Biochemist: Which surface of the flagellar protein FliT from Chromatiales does this 93-residue minibinder cover?

The target sequence is: MSRAKANSVQVSSMSGGRSQALDALLENSLKMLRLAESEDWLDVIQTGILRKQMIDDFFETPVSAGEENDVARVLRRMLQINEEIEEMAVHSRGGLGENIGAIQQGRRAVTAYSENTASALARGSLE

The starting binder is: MSRRRRSRRERREALADRRTPLGISFSDLFDQLVGYFRLVEAGLDMPEEIERVRRQLRRQFPDVPLSEILADVAEELGPDFSAVGDYYDRLLD

Modelled complex:
């Protein structure tokens, strides 16, 4: 209930809105970690798409003096979280490989050596 | 090379949308790398964090040359930011 008391807080507080955006980034990343711990890999991907948009939105405004260390702290936490998710995914590789293969469009099955016969490739590498 | 050039563009666009087998997309890692360079633009020194993201990119996307990634970072940051050049020499060593 977002707009309550807008009159008293409507001042475009530089640190207030930026602080909320940083909190949302961190909360989103922690959600990705919990989803990875539960092996909900499709939801990790969906939540990461939202994280990307949050990152893009945040950096539309330059980092101002006094914000640098808070921004760096959140980005470092996100880096640690990414590394933990990577490790969990490696340990879950058998089941994860099949699910990600269904979502991932070309890395594993199609582009490496072409499952199509050589004659099909020789004729039309262009589709 | 002409026909492969078109095919390469299509594959490059597909690569940009490609997700890792680990649930994190190429564009997510790329945006984090840009974020660290924006912090360098703001006056921080972040060589360790940039190195760690670079290693993740090399592990998860070994078929994408680092020079292409750094060129794309420089385009994203724009002509006002020159620090990528300083890191470029260190990262290519």
């Amino acid at each position: 209930m977002s707009r309550a008391k807008a009159n008293s807080v409507q001042v475009s507080s530089m640190s207030g809105g930026r602080s909320q955006a940083l909190d949302a980034l961190l909360e989103n990343s922690l959600k990705m970690l919990r989803l990875a711990e539960s092996e909900d890999w499709l939801d990790v991907i969906q939540t990461g798409i939202l994280r990307k948009q949050m990152i893009d939105d945040f950096f539309e405004t330059p980092v101002s003096a006094g914000e640098e260390n808070d921004v760096a702290r959140v980005l470092r936490r996100m880096l640690q979280i990414n590394e933990e998710i990577e490790e969990m995914a490696v340990h879950s590789r058998g089941g994860l490989g099949e699910n990600i293969g269904a979502i991932q469009q070309g890395r594993r099955a199609v582009t490496a050596y072409s499952e199509n016969t050589a004659s099909a490739l020789a004729r039309g590498s262009l589709e | 090379m002409s026909r492969r050039r078109r095919s390469r563009r299509e594959r490059r666009e597909a690569l940009a949308d490609r997700r890792t087998p680990l649930g994190i997309s190429f564009s997510d890692l790329f945006d984090q790398l840009v974020g660290y360079f924006r912090l360098v633009e703001a006056g921080l020194d972040m060589p360790e964090e940039i190195e760690r993201v670079r290693r993740q990119l090399r592990r998860q996307f070994p078929d994408v040359p680092l020079s292409e990634i750094l060129a794309d970072v420089a385009e994203e940051l724009g002509p006002d930011f020159s620090a990528v050049g300083d890191y470029y020499d260190r990262l290519l060593d």

Structural biologist: A largely helical face, where the target's hydrophobic Ile55, Leu75, Met78 and Leu79 lie among charged residues such as Arg51, Lys52, Arg76, Glu83 and Glu86. The structures are computed, so every binding effect here is a prediction, not a measurement.

Biochemist: The first step is Leu22→Val, at a binder loop residue resting on target Glu86 and Ala89. Which way does it push binding?

Structural biologist: Nowhere; predicted binding stays about level. Valine reaches the same two residues, so leucine's extra length seems dispensable. The starting design remains the running best.

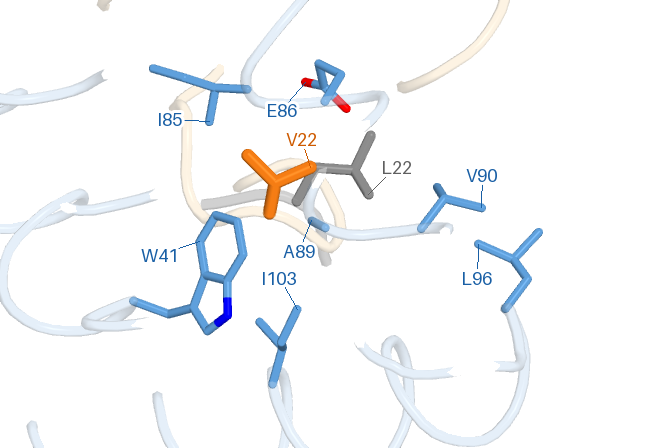
Leu22→Val, with the old side chain gray, the new one orange, and target residues including Glu86 and Ala89 blue. Each close-up shows one of several predicted models, with close polar atoms joined by dashes; a bond that most other predictions lack is treated as absent in the text.

Biochemist: Binder loop residue Arg19 grazes target Ile45 and Ile49. What is the effect of Arg19→Gln?

Structural biologist: Positive, by prediction, and the substitution is kept. Glutamine brushes the same pair just as lightly, so the contacts don't explain the gain. Perhaps a neutral side chain suits that hydrophobic patch better.

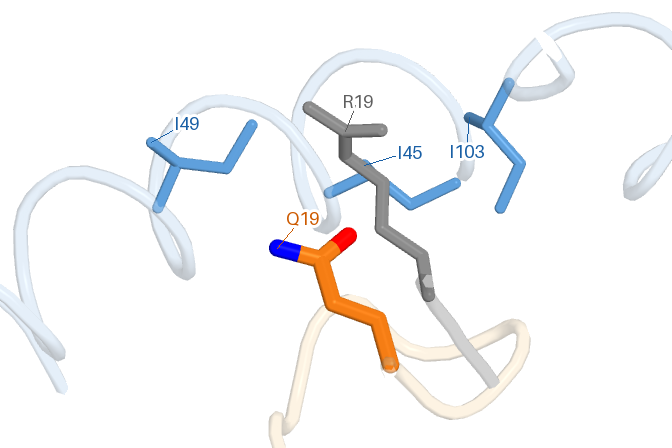
Arg19→Gln with target Ile45, Ile49 and Ile103.

Biochemist: In the binder, Ser7 of helix 1 has no stable target contact, and Val53 of helix 3 touches target Leu79. How does Ser7→Glu/Val53→Met compare with the running best?

Structural biologist: It outperforms it in predicted affinity, and both substitutions carry forward. Glu7 finds no partner, Met53 stays on Leu79, and the binder shifts, its Gln32 gaining a hydrogen bond to target Asn82. Flexible methionine may fit against Leu79 better, but neither change is tested alone.

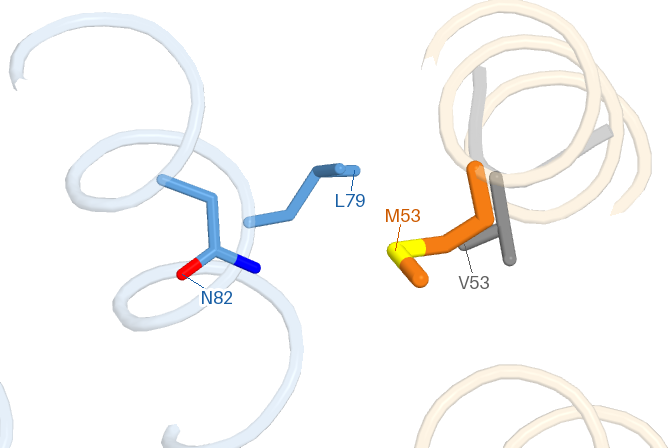
Val53→Met with target Leu79 and Asn82.

Biochemist: Arg38, in binder helix 2, lies against target Phe59. True or false: Arg38→Val would impair recognition?

Structural biologist: True; predicted recognition is severely impaired. The variant has no reliable placement, so its contacts are unknown. Arginine's long side chain can lie across an aromatic ring, while valine is probably too short and is less suited to a helix.

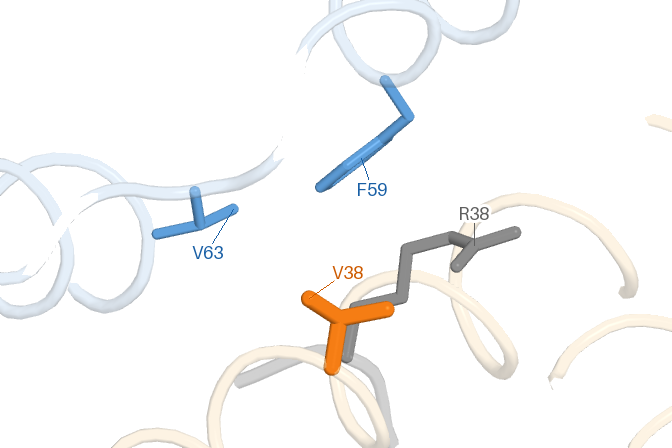
Arg38→Val, overlaid on the earlier design's pose, with target Phe59 and Val63.

Biochemist: Binder loop residues Gln19 and Leu44 touch target Ile45 and Glu68, respectively. In which direction does Gln19→Arg/Leu44→Glu move binding?

Structural biologist: Steeply downward, in the model. Arg19 contacts target Ile45 and Ile49, while Glu44 puts a negative charge beside Glu68. The binder shifts, and its Tyr36 loses a hydrogen bond to the backbone of target Arg76. Repulsion is plausible, but this step also undoes an earlier gain.

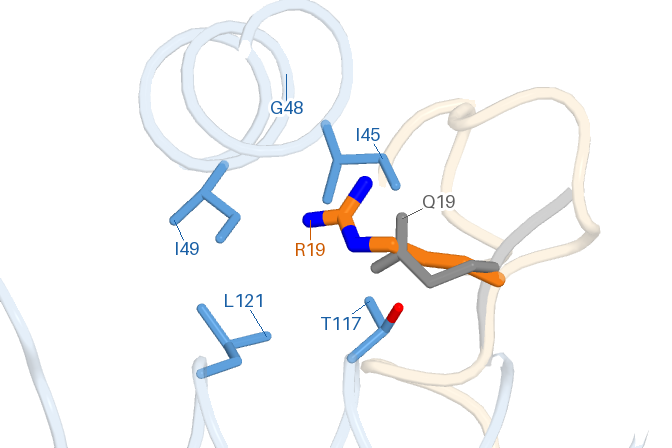
Gln19→Arg with target Ile45, Gly48 and Ile49, the old binder overlaid on the new pose.

Biochemist: Thr20→Tyr/Leu44→Asn replaces a binder loop threonine with no steady partner and that same leucine on target Glu68. What is the effect?

Structural biologist: Strongly negative, as computed, with no dependable bound arrangement. Tyrosine may crowd its loop, or asparagine may lack leucine's packing surface; the two can't be separated.

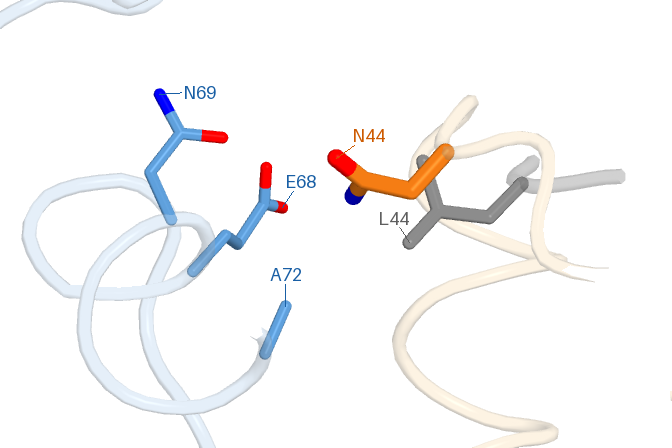
Leu44→Asn with target Glu68, Asn69 and Ala72.

Biochemist: Asp28, in binder helix 2, forms a salt bridge with target Arg51 and touches Lys52. How does Asp28→Asn measure up?

Structural biologist: Its predicted affinity falls far short of the running best. In a shifted pose, Asn28 hydrogen-bonds to target Arg51 and the Gly48 backbone, and still touches Lys52. The side chains are nearly the same size, which suggests that neutral hydrogen bonds can't replace a negative charge at this basic patch.

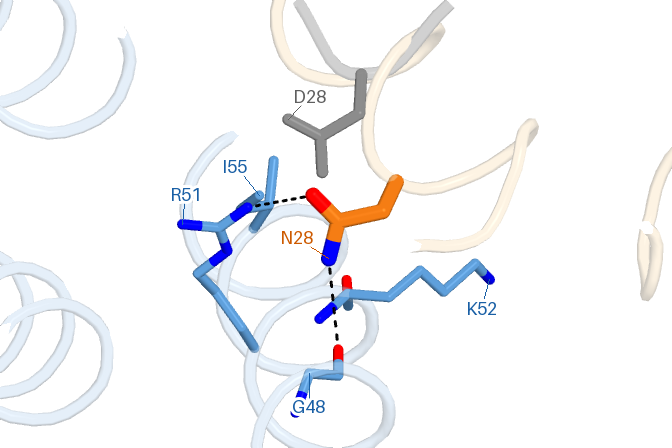
Asp28→Asn with target Gly48, Arg51 and Lys52.

Biochemist: Glu49, in binder helix 3, pairs with target Arg76 and lies against both it and Leu79. Would Glu49→Asp impair recognition?

Structural biologist: Yes, the model says so. Asp49 keeps the salt bridge but no longer reaches Leu79. Binder Arg52 also leaves Leu79, and binder Tyr36 loses its bond to the Arg76 backbone, although binder Gln56 gains one to target Asn82. Length apparently matters here even when charge is preserved.

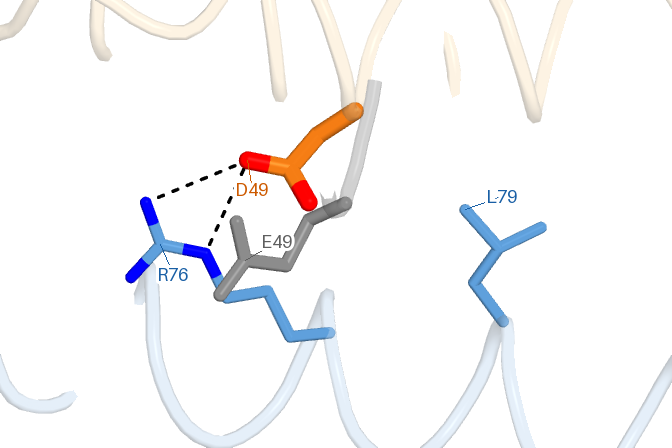
Glu49→Asp with target Arg76 and Leu79.

Biochemist: Binder loop residue Ile24 sits against target Met32 and Asn82, and Ser27 of binder helix 2 against target Lys52. Where does Ile24→Glu/Ser27→Ala send binding?

Structural biologist: Downward, by prediction. The binder docks differently, with Glu24 forming a salt bridge to target Arg93 and Ala27 making no lasting contact. The new charge pair seemingly can't make up for the packing lost at the two positions.

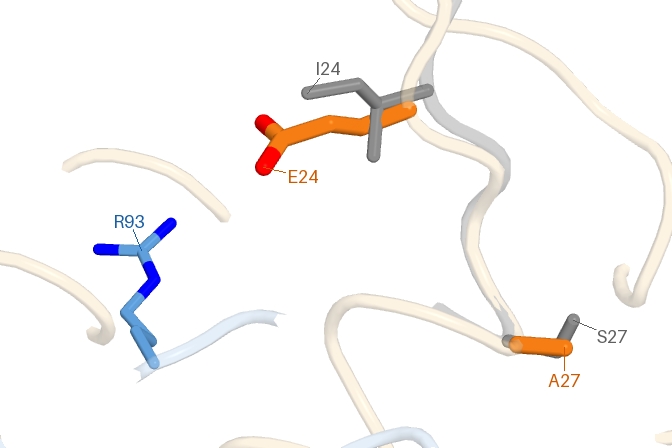
Ile24→Glu/Ser27→Ala with target Arg93, the old binder overlaid on the new pose.

Biochemist: And the effect of Ile24→Asp alone, at that same contact with target Met32 and Asn82?

Structural biologist: Very negative, in the prediction. The binder again takes a different pose, and Asp24 has no stable partner. Together with the glutamate variant, this suggests that the site prefers a hydrophobic side chain to an acid, which is costly to strip of water.

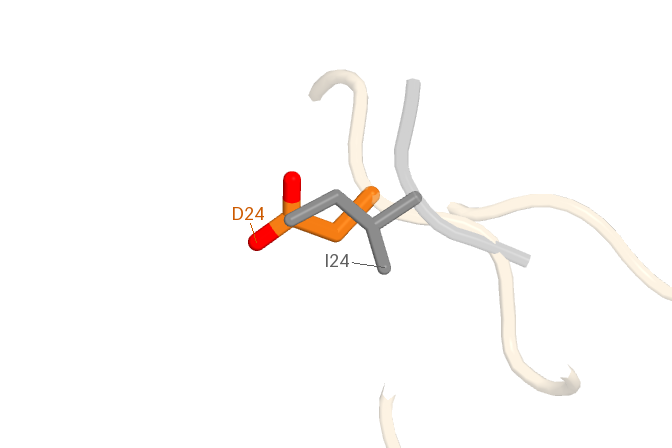
Ile24→Asp, the old binder overlaid on the new pose, with no target residue near enough to draw.

Biochemist: In binder helix 2, Ser27 touches target Lys52, and Leu39 nestles among target Val63, Glu68, Val71, Ala72 and Leu75. How does Ser27→Pro/Leu39→Ile compare?

Structural biologist: It falls far below the running best in computed affinity, and its position on the target is uncertain. Proline could distort the helix, and isoleucine's branching near the backbone could spoil the fit in that pocket. Either or both may be responsible.

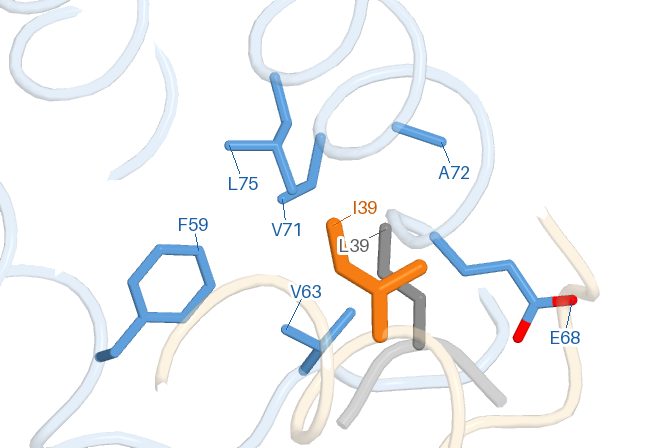
Leu39→Ile with target Val63, Glu68, Val71, Ala72 and Leu75.

Biochemist: Leu29 in binder helix 2 skims target Asn82, and Arg59 in binder helix 3 forms a salt bridge with target Glu86. Is it true that Leu29→Gln/Arg59→Tyr would impair recognition?

Structural biologist: True, and the expected loss is large. Gln29 holds no contact, Tyr59 only grazes target Val90, and binder Tyr36 loses its bond to the target Arg76 backbone. Losing the salt bridge may contribute, but so may making position 29 polar.

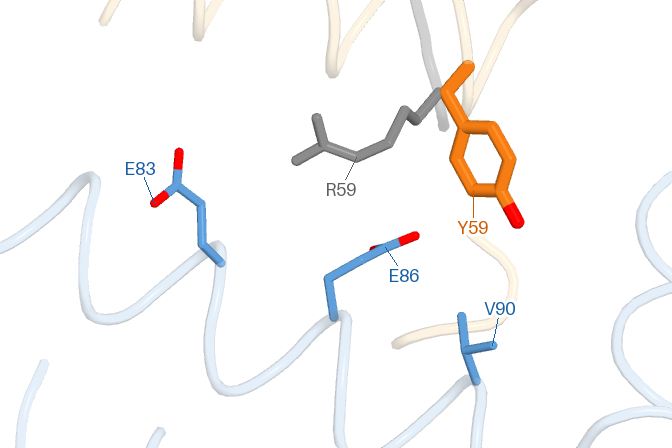
Arg59→Tyr with target Glu83, Glu86 and Val90.

Biochemist: Arg52, in binder helix 3, lies on target Leu79 and pairs with Glu83. Which way does Arg52→Ile push binding?

Structural biologist: Sharply downward, as modelled, leaving no trustworthy pose to inspect. Arginine probably does two jobs, covering the leucine with its hydrocarbon stem and meeting the glutamate with its charged tip. Isoleucine has neither the reach nor the charge.

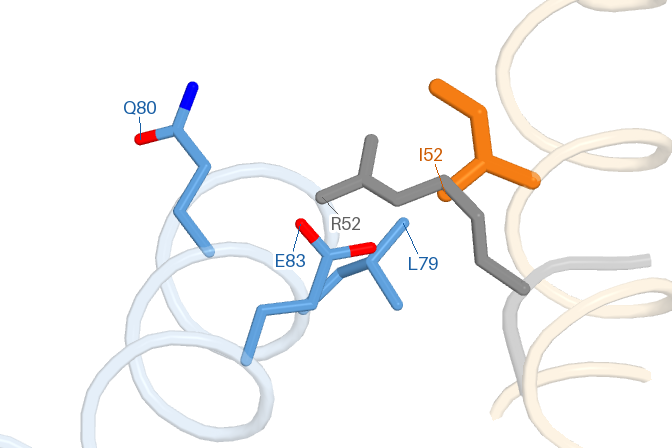
Arg52→Ile with target Leu79, Gln80 and Glu83.

Biochemist: Gln56, also in binder helix 3, hydrogen-bonds to the backbone of target Asn82. What is the effect of Gln56→His?

Structural biologist: Negative, by prediction. Histidine touches target Asn82 and Glu86 and hydrogen-bonds to the latter, but the pose shifts and binder Leu22 comes off target Ile85. Accommodating the rigid ring may cost more than its contacts return.

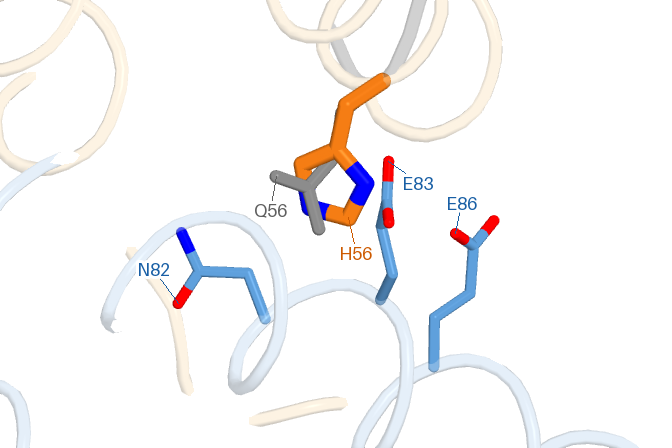
Gln56→His with target Asn82, Glu83 and Glu86, the old binder overlaid on the new pose.

Biochemist: In the running best, loop residue Leu22 rests on target Ile85 and Glu86. How does Leu22→Ala compare?

Structural biologist: It comes out ahead in predicted affinity and becomes the running best. Ala22 keeps both contacts, and its backbone hydrogen-bonds to Glu86. As the pose shifts, binder Thr20 also touches and bonds to Glu86, while binder Arg59 and Gln60 let go of it. Alanine may let the loop settle closer than leucine or valine allows.

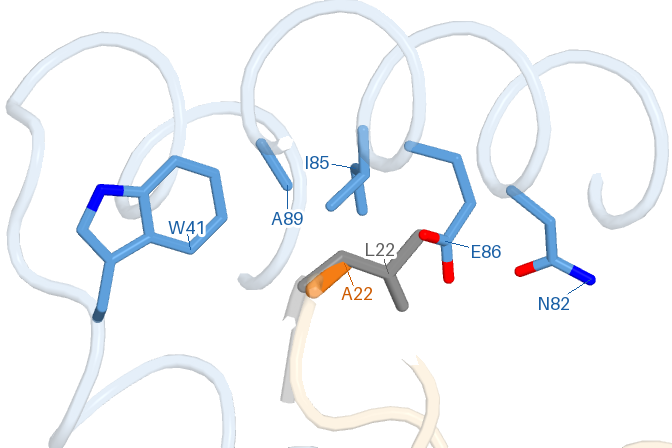
Leu22→Ala with target Trp41, Ile85, Glu86 and Ala89.

Biochemist: Arg4, in binder helix 1, has no persistent target contact. Would Arg4→Glu impair recognition?

Structural biologist: No; predicted recognition holds roughly steady, and the substitution isn't kept. Glu4 has no partner either, which is probably why reversing the charge matters so little.

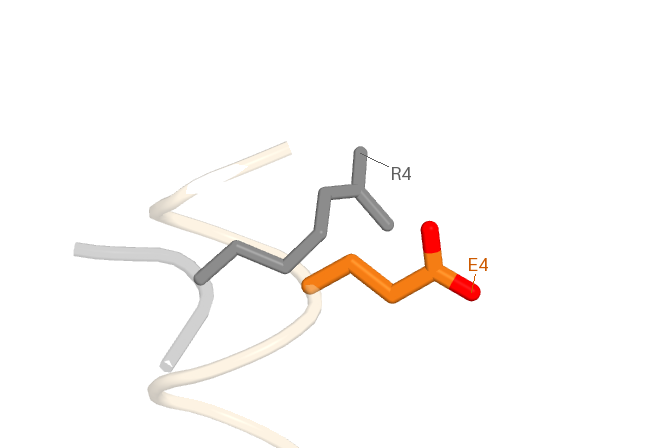
Arg4→Glu, the old binder overlaid on the new pose, with no target residue within drawing range.

Biochemist: Binder loop residue Met46 leans on target Ala72 and Arg76. Where does Met46→Val take binding?

Structural biologist: Hardly anywhere, in the model, so methionine stays. Val46 just brushes Arg76 and binder Glu49 comes off target Leu79, but binder Ala42 now meets target Val63. The losses and the gain may cancel.

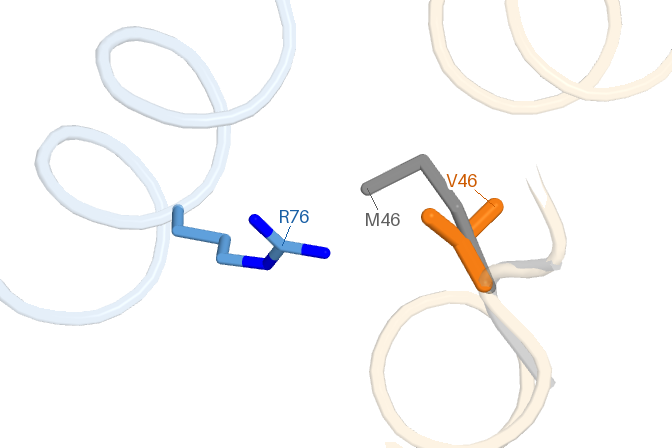
Met46→Val with target Arg76, the old binder overlaid on the new pose.

Biochemist: Binder loop residue Thr20 now touches and hydrogen-bonds to target Glu86. What is the effect of Thr20→Ser?

Structural biologist: About neutral, as computed, so threonine stays. Ser20 has no steady contact, and binder Ala22 loses its bond to Glu86. However, binder Arg59 regains its salt bridge to Glu86, binder Gln60 touches that glutamate, and binder Gln56 bonds to the target Asn82 backbone. There seem to be two comparable ways of engaging Glu86.

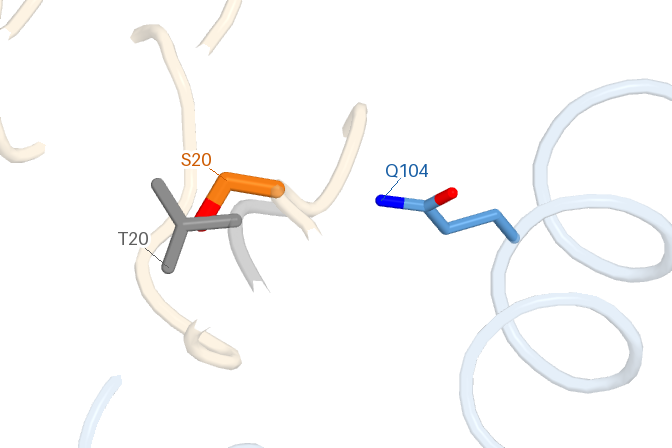
Thr20→Ser with target Gln104, the old binder overlaid on the new pose.

Biochemist: Which design is best overall?

Structural biologist: The one carrying Ser7→Glu/Arg19→Gln/Leu22→Ala/Val53→Met. It is predicted to bind far better than the start, with a confidently modelled interface.

Its sequence is: MSRRRRERRERREALADRQTPAGISFSDLFDQLVGYFRLVEAGLDMPEEIERMRRQLRRQFPDVPLSEILADVAEELGPDFSAVGDYYDRLLD

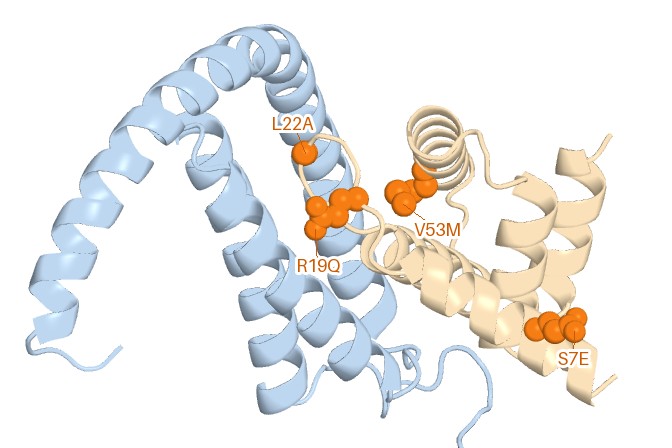
The final complex, with the target pale blue, the binder pale orange, and side chains that differ from the start as orange spheres.

Biochemist: So what does this target want from a binder?

Structural biologist: The predictions favor complementary charges combined with packing along binder helices 2 and 3. Single substitutions support Asp28 facing target Arg51, the long Arg38 on target Phe59, Glu49 reaching target Arg76 and Leu79, Arg52 spanning target Leu79 and Glu83, and glutamine over histidine at 56. Binder Gln32, Tyr36, Leu39, Leu44 and Met53 also line the interface, though their individual contributions aren't isolated.

In the binder loop before helix 2, the models favor neutral glutamine at 19, small alanine at 22 and hydrophobic isoleucine at 24, while positions 4, 20 and 46 tolerate the changes tried. They argue against neutralizing Asp28, shortening Arg38, Glu49 or Arg52, and placing an acid at 24 or, less certainly, at 44 beside target Glu68.